# A Walk Along the Interface Between a Helical Minibinder and the cwf2 RRM Domain

The target is the RRM domain of the pre-mRNA-splicing factor cwf2 from *Schizosaccharomyces pombe*.

Target sequence: YTLYVGGITPTDDIEEIVSRHFAEWGDIERIRVLNSRGIAFITYLNEANAQFAKEAMAHQSLDHDECLNVRWATT

Starting binder, the first template: SINNMSVAEVVDLVLDAFKQMAKNVKKKLGAGSKKAKEIVSFIESHAKALKKKPAKSKETALRLLTTMREIVRDALN

Modelled complex:
Amino acid sequence: YTLYVGGITPTDDIEEIVSRHFAEWGDIERIRVLNSRGIAFITYLNEANAQFAKEAMAHQSLDHDECLNVRWATT
Amino acid sequence: SINNMSVAEVVDLVLDAFKQMAKNVKKKLGAGSKKAKEIVSFIESHAKALKKKPAKSKETALRLLTTMREIVRDALN
Repeated sequence: YTLYVGGITPTDDIEEIVSRHFAEWGDIERIRVLNSRGIAFITYLNEANAQFAKEAMAHQSLDHDECLNVRWATT
Repeated sequence: SINNMSVAEVVDLVLDAFKQMAKNVKKKLGAGSKKAKEIVSFIESHAKALKKKPAKSKETALRLLTTMREIVRDALN
């Protein structure tokens, strides 16, 4: 179960920031980050954790007043 | 009514509902049940996370409650 996360502030440490905030909702299997685009794909081990994280992180901020776009990844 | 509440007050109601859900799961399955412990652990860990990163709107807070209710119902069935 993979989430698309857009609207991330492009920094050198996106993977650490995204991991820290999204791990609050459960164990993460994989993170794939597109630093220059401010996009991450986050795969949770548990479907229920992904479902809850999707609703909880929509329009949230990370370290920098973001407004996250969180969706189910199509691929 | 919800309309007269702040976002923070609605989040507190959602957290209270999570607490009540955990109590009801323990009552239904028995507190020593492995299944009850797993469901209660899920509820409690997500309540802790919601306290740390509260919803920014009443709509989001209420959707989280609905989402938790659905997850728990599916786990019980």

Nothing here was measured in a laboratory: the structures are computed, and each variant is called better or worse from a structure prediction model's own scoring of the interface.

## Helix 2 and the loop after it

The first replacement is F to Q at position 42, on the binder's helix 2. In the template, F42 lies against A48 and N49 of the target. With Q42 in place, the binder is predicted to underperform the template by a wide margin, so F42 stays. Q42 makes a hydrogen bond to the target's N49, and the binder's I71 now reaches F52. The likely problem is polarity: one hydrogen bond does not seem to repay the loss of a large, greasy ring.

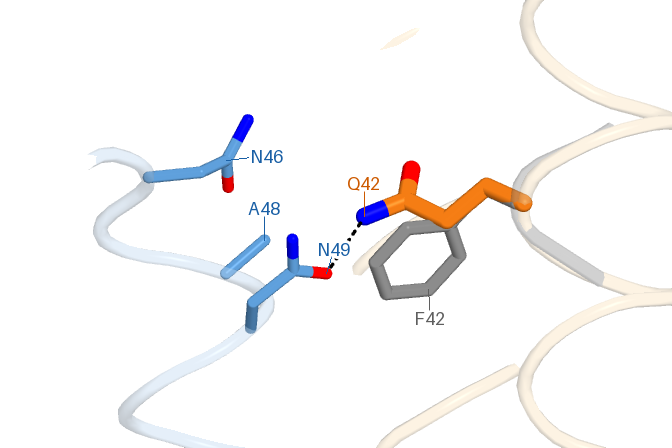
F to Q at position 42, with the old side chain in gray, the new one in orange and the target's N46, A48 and N49 in blue. Dashes in these pictures mark polar contacts in a single prediction; the discussion ignores those that don't recur across predictions.

Next comes K to A at position 56, in the loop between helices 2 and 3. K56 rests on the target's Q60 and hydrogen-bonds to S61. Regarding the target, the A56 variant is predicted to be a worse binder than the template, and K56 is kept. A56 only grazes Q60, and the bond to S61 is gone. Alanine is probably too short, and has no polar group to offer S61.

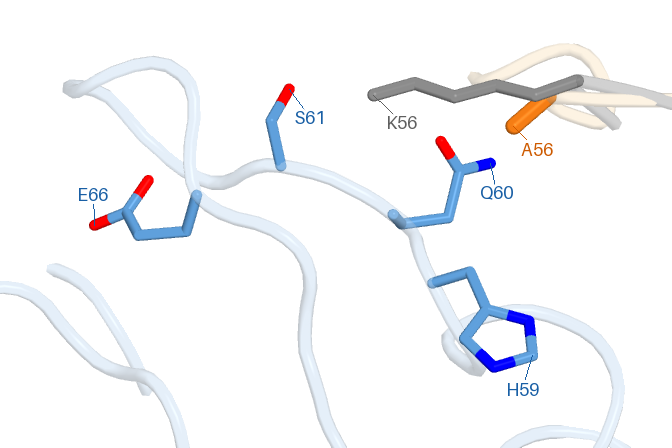
K to A at position 56, shown with the target's H59, Q60, S61 and E66.

In the same loop, P changes to A at position 54. P54 contributes through its backbone, which hydrogen-bonds to the target's Q60. With A54, the predicted association of this binder with the target seems to deteriorate, and P54 remains. A54 has no lasting contact with the target. Its neighbor K53 also shifts, losing Q60 and the backbone of S61 while picking up W25. Proline is stiffer than alanine, so the loop may hold its shape less well without it.

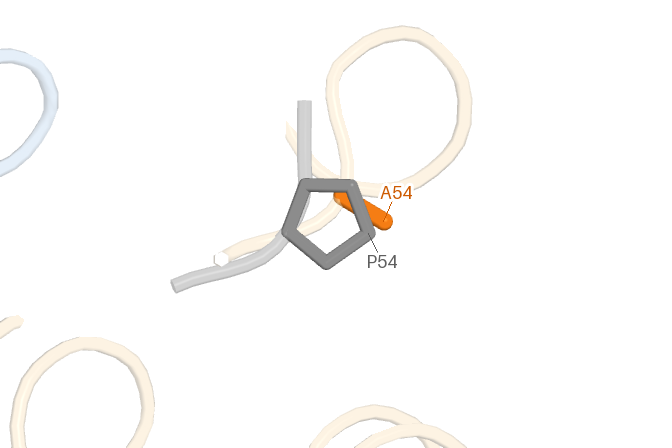
P to A at position 54, where no target residue is close enough to be drawn.

## Helix 1, then back to the loop and helix 2

At position 24, on helix 1, the replacement is N to D. N24 has no lasting contact with the target. The D24 form of the binder is predicted to grip the target more tightly, so D24 enters the template. It does not touch the target either, so the contacts do not explain the gain. One guess is that its negative charge offsets some of the positive charge of the binder's nearby lysines.

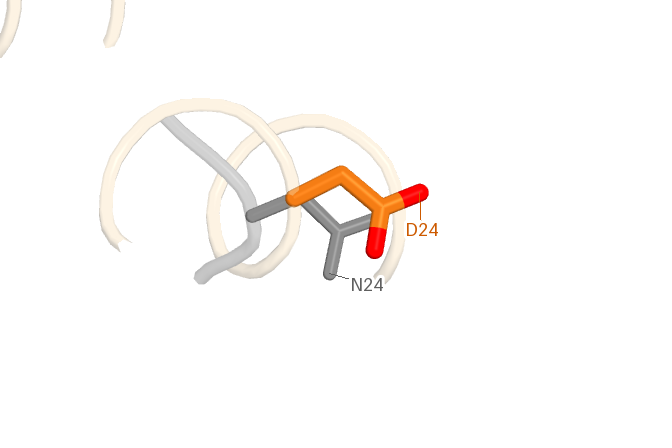
N to D at position 24, where no target residue is close enough to be drawn.

Also on helix 1, F changes to W at position 18. F18 sits against the target's F52. With W18 in place, the binder is predicted to underperform the template, and F18 stays. W18 still meets F52, and the binder's H46 even gains contact with W25. Since contact is not lost, the larger size of tryptophan may be what fits poorly.

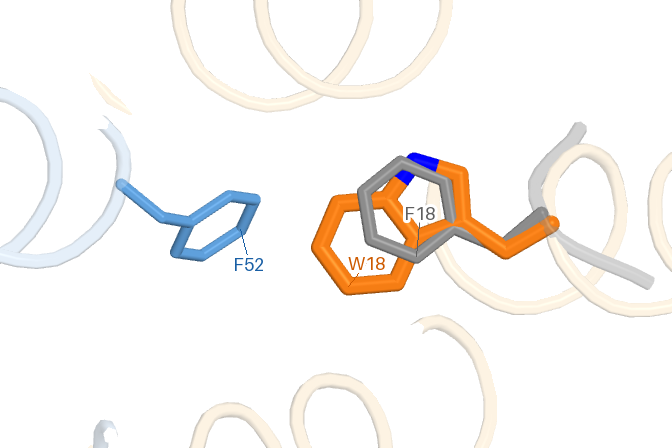
F to W at position 18, shown with the target's F52.

The next replacement is A to K at position 55, in the loop. A55 does no more than brush the target's Q60. Regarding the target, the K55 variant is predicted to be a far worse binder than the template, so A55 is kept. K55 finds no lasting partner, and its neighbors suffer: K53 loses the backbone of S61, P54 loses its backbone bond to Q60, and K56 comes away from Q60. A long, charged side chain probably crowds a loop already rich in lysine.

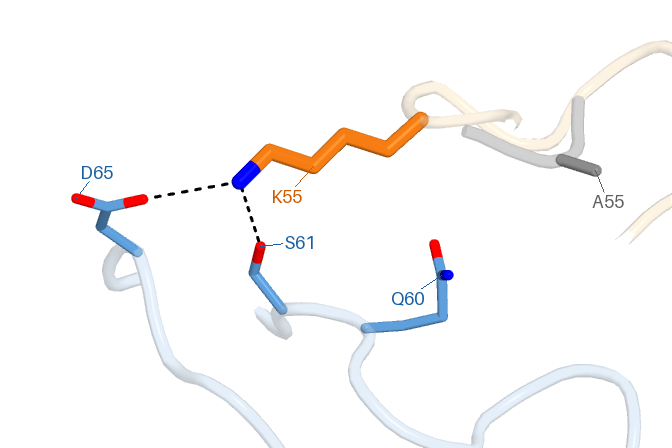
A to K at position 55, with the old binder laid onto the new pose and the target's Q60, S61 and D65 drawn.

Position 42 returns, now as F to N. F42 still lies against the target's A48 and N49. With N42, the predicted association of this binder with the target seems to deteriorate, and F42 remains. N42 hydrogen-bonds to N49, and H46 gains contact with N49, but K53 loses its hydrogen bond to H21. As with glutamine, a small polar group seems a poor trade for a greasy ring.

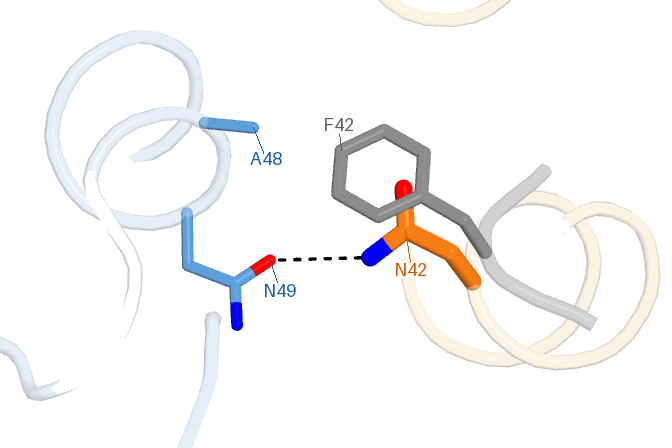
F to N at position 42, shown with the target's A48 and N49.

## Across helices 3 and 1

On helix 3, R changes to K at position 69. R69 has no lasting contact with the target. The K69 form of the binder is predicted to grip the target about as tightly as the template, which is left unchanged. K69 makes no lasting contact either, though K53 loses its hydrogen bond to H21. The exchange keeps the positive charge at a site away from the target, which may be why little changes.

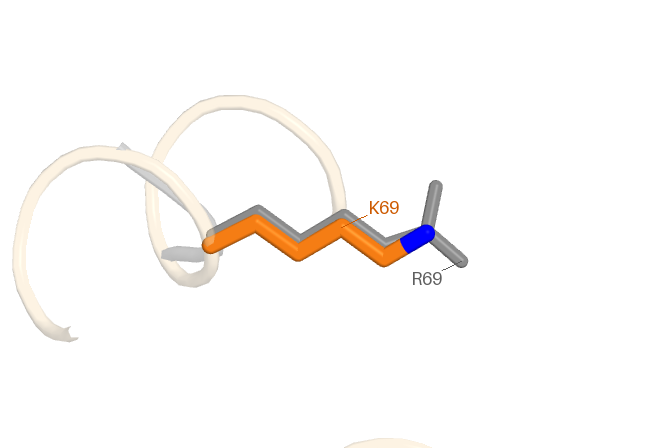
R to K at position 69, where no target residue is close enough to be drawn.

Back on helix 1, position 18 changes from F to N. F18 is the residue resting on the target's F52. With N18 in place, the binder is predicted to underperform the template, so F18 stays. N18 has no lasting contact with the target. Asparagine is smaller and polar, and probably cannot replace the greasy contact with F52.

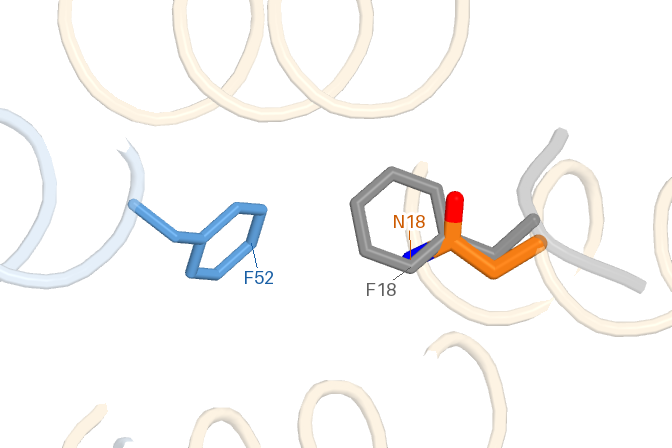
F to N at position 18, shown with the target's F52.

On helix 3, L changes to K at position 64. L64 nestles among F52, E55 and A56 of the target. Regarding the target, the K64 variant is predicted to be a far worse binder than the template, and L64 is kept. The model does not settle on a binding pose, so there are no new contacts to read. A charged side chain is probably costly where leucine met F52 and A56.

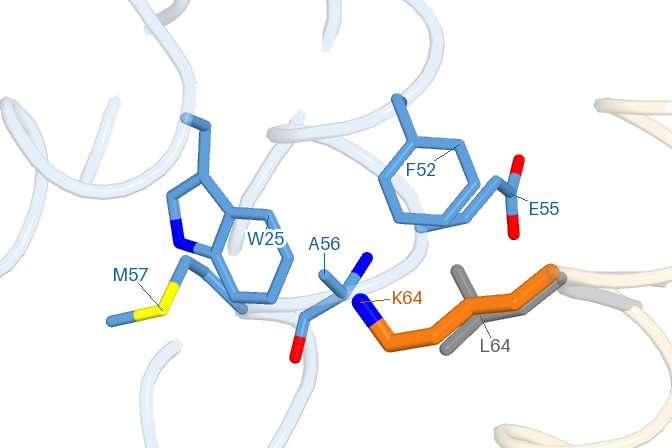
L to K at position 64, with the variant laid onto the earlier design's pose and the target's W25, F52, E55, A56 and M57 drawn.

## Between helix 2 and helix 3

On helix 2, A changes to G at position 49. A49 touches the target's E24 and W25. With G49, the predicted association of this binder with the target seems to improve, so G49 joins D24 in the template. G49 itself only skims E24 and W25, but the binder's H46 now rests on W25. The smaller residue may leave more room beside that tryptophan.

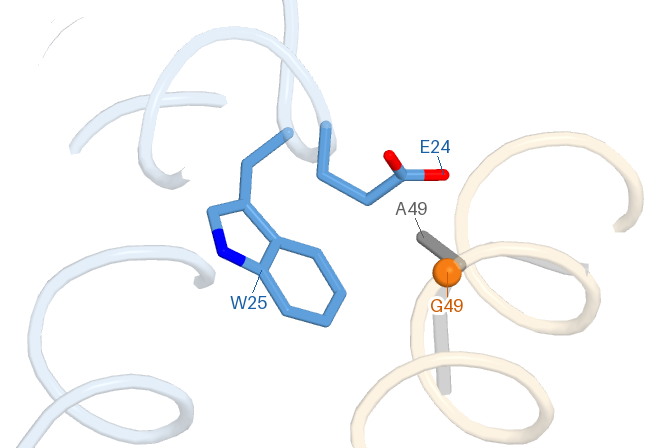
A to G at position 49, shown with the target's E24 and W25.

In the loop, position 56 changes from K to L. K56 lies on the target's Q60 and hydrogen-bonds to S61. The L56 form of the binder is predicted to grip the target far less tightly, and K56 stays. L56 keeps its contact with Q60 but loses the bond to S61. A greasy side chain is probably out of place among these polar neighbors.

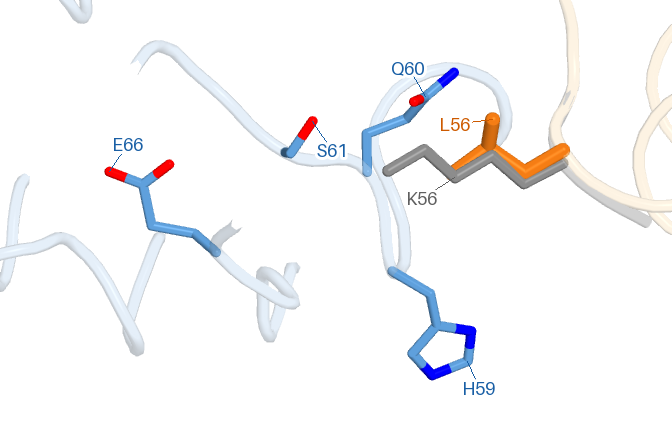
K to L at position 56, shown with the target's H59, Q60, S61 and E66.

Position 64 on helix 3 now changes from L to E. L64 still touches the target's F52, E55 and A56. With E64 in place, the binder is predicted to underperform the template by a wide margin, so L64 remains. Again the model finds no pose it trusts. Repulsion from the target's E55 might contribute, but lysine, with the opposite charge, fared badly too, so the shared problem is more likely a charge in a greasy spot.

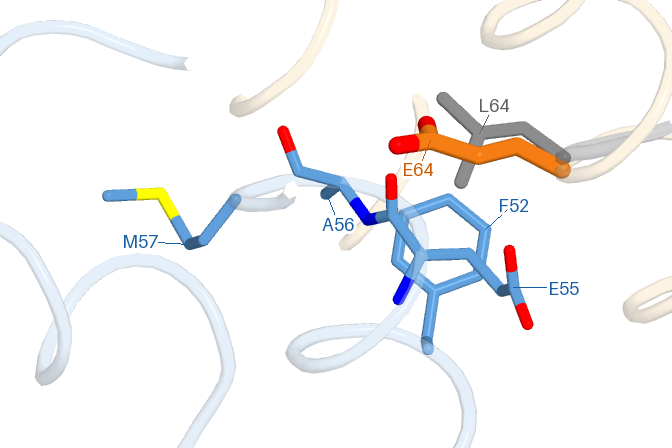
L to E at position 64, with the variant laid onto the earlier design's pose and the target's F52, E55, A56 and M57 drawn.

On helix 2, position 42 changes from F to H. F42 covers the target's A48 and N49. Regarding the target, the H42 variant is predicted to be a far worse binder than the template, and F42 is kept. H42 hydrogen-bonds to N49, and K53 moves against H21, but H46 loses its bond to the backbone of W25. Histidine is aromatic too, so a ring alone does not seem to be enough; its polarity probably counts against it.

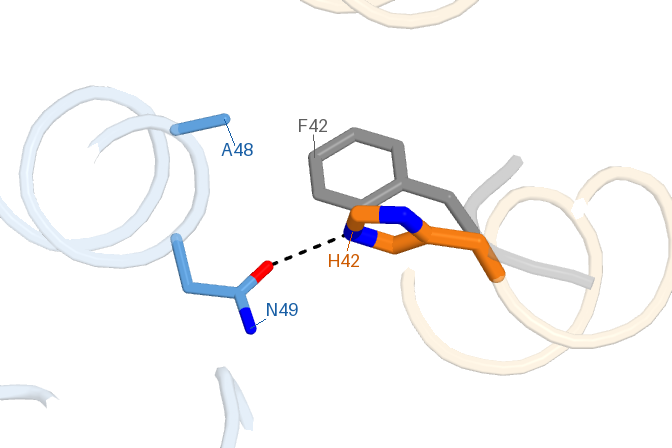
F to H at position 42, shown with the target's A48 and N49.

Near the end of helix 3, I changes to E at position 71. I71 rests on the target's A48. With E71, the predicted association of this binder with the target seems to deteriorate sharply, so I71 stays. E71 still touches A48, and K53 gains H21, but T67 loses F52. A negative charge is probably a poor partner for the small, nonpolar A48.

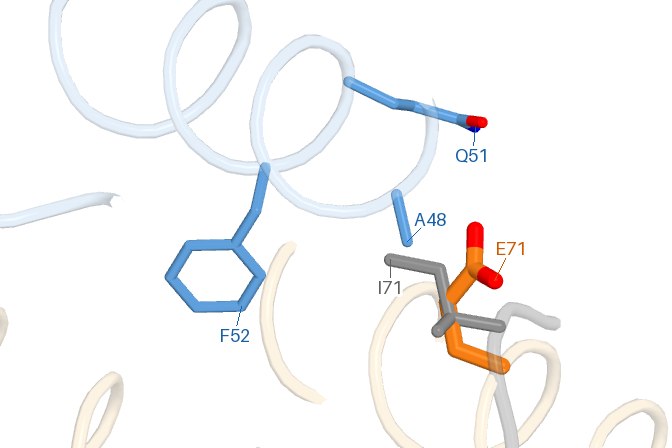
I to E at position 71, shown with the target's A48, Q51 and F52.

## Around W25 and F52

At position 46, on helix 2, the replacement is H to Q. H46 touches W25 and F52 of the target, and hydrogen-bonds to N49 and to the backbone of W25. The Q46 form of the binder is predicted to grip the target more tightly, so Q46 joins D24 and G49 in the template. Q46 keeps every one of those contacts except the bond to N49. The contacts therefore do not explain the gain.

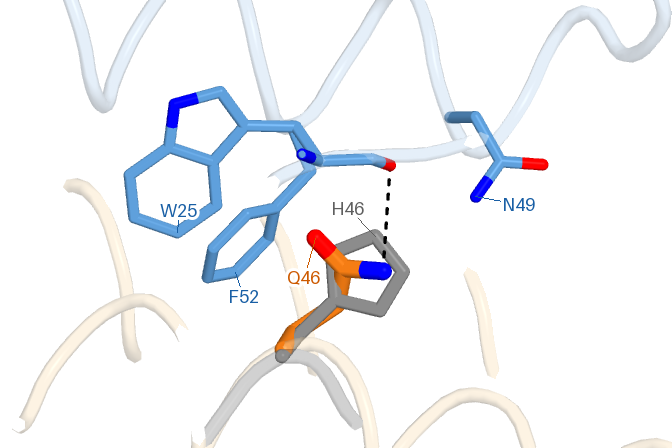
H to Q at position 46, shown with the target's W25, N49 and F52.

On helix 3, T changes to S at position 67. T67 lies against the target's F52 and E55. With S67 in place, the binder is predicted to underperform the template by a wide margin, and T67 is kept. S67 has only passing contact with Q51 and E55, and none with F52. Serine lacks threonine's methyl group, which probably supplied much of the contact with F52.

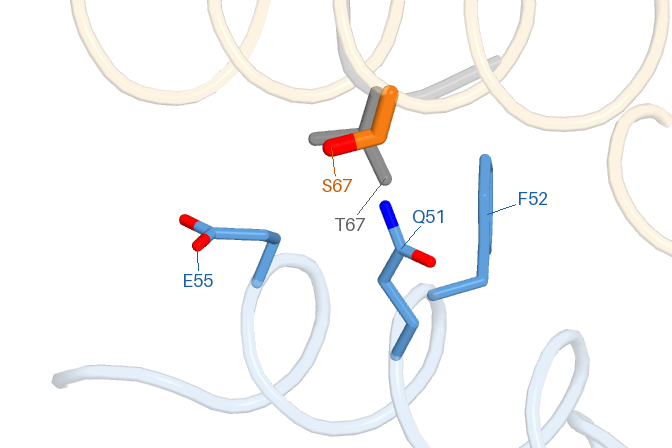
T to S at position 67, shown with the target's Q51, F52 and E55.

Position 64 changes once more, from L to F. L64 sits against the target's F52, E55 and A56. Regarding the target, the F64 variant is predicted to be a far worse binder than the template, so L64 stays. Once again no trustworthy pose emerges. Phenylalanine is as greasy as leucine but bulkier, so size seems to matter here as well as polarity.

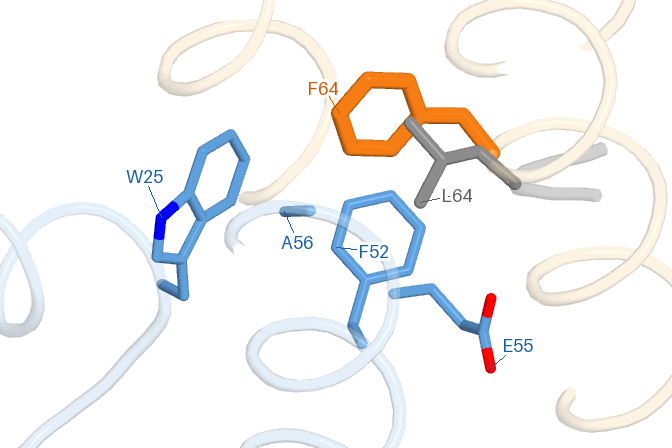
L to F at position 64, shown with the target's W25, F52, E55 and A56.

At position 71, I changes to Y. I71 touches A48 and Q51 of the target. With Y71, the predicted association of this binder with the target seems to deteriorate, and I71 remains. Y71 keeps A48 but loses Q51. Around it, Q46 leaves W25, T67 exchanges its contact with F52 for a hydrogen bond to E55, and R63 touches E55 without its former salt bridge. The bulkier side chain may be pushing its neighbors out of place.

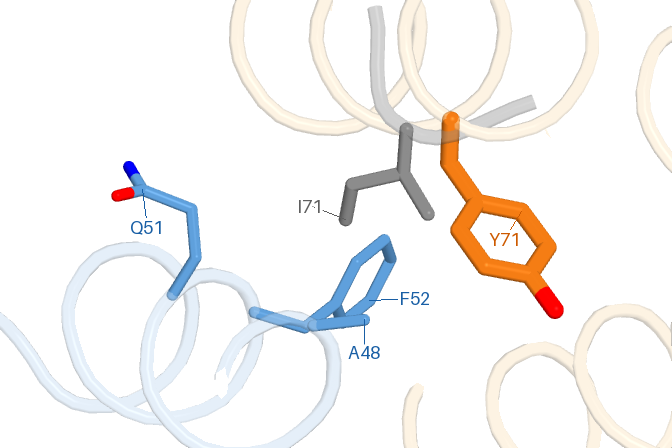
I to Y at position 71, shown with the target's A48, Q51 and F52.

The best design overall is therefore the template carrying D24, G49 and Q46. It is predicted to bind far better than the starting binder, and the model is confident in its interface.

Final binder: SINNMSVAEVVDLVLDAFKQMAKDVKKKLGAGSKKAKEIVSFIESQAKGLKKKPAKSKETALRLLTTMREIVRDALN

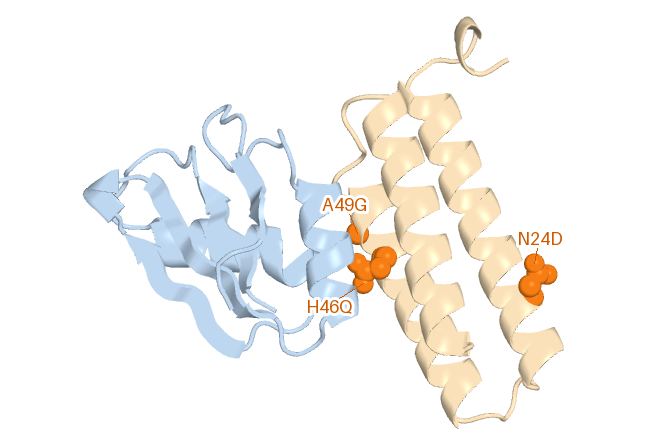
The whole final complex, with the target in pale blue, the binder in pale orange and the side chains that differ from the start as orange spheres.

## What this target wants from a binder

The predictions favor a greasy patch over the target's A48 and F52, with side chains of the right size. Position 42 favors phenylalanine: glutamine, asparagine and histidine each gain a hydrogen bond to N49 and still lose out. Position 18 also favors phenylalanine over both tryptophan and asparagine. Position 64 is the strictest, with lysine, glutamate and phenylalanine all far worse than leucine. Position 71 favors isoleucine over glutamate or tyrosine, and position 67 favors threonine over serine.

The loop facing Q60 and S61 has different needs. Position 56 favors lysine, which is both long and polar; alanine and leucine each lose the bond to S61. Proline at 54 and a small residue at 55 are also favored, though each was compared with only one alternative.

Beside W25, glycine at 49 and glutamine at 46 are favored, the latter for reasons the contacts leave open. Aspartate at 24 helps without touching the target, so a useful change need not lie in the interface. K52 and R63 form salt bridges with the target's E24 and E55, and M68 rests on F52; none of the three was varied, so their importance remains untested.

What to avoid, on these predictions, is charge or extra bulk in the greasy patch, a greasy side chain at position 56, and another lysine at position 55. A new hydrogen bond is also no guarantee of a better binder if it costs a well-fitted greasy contact.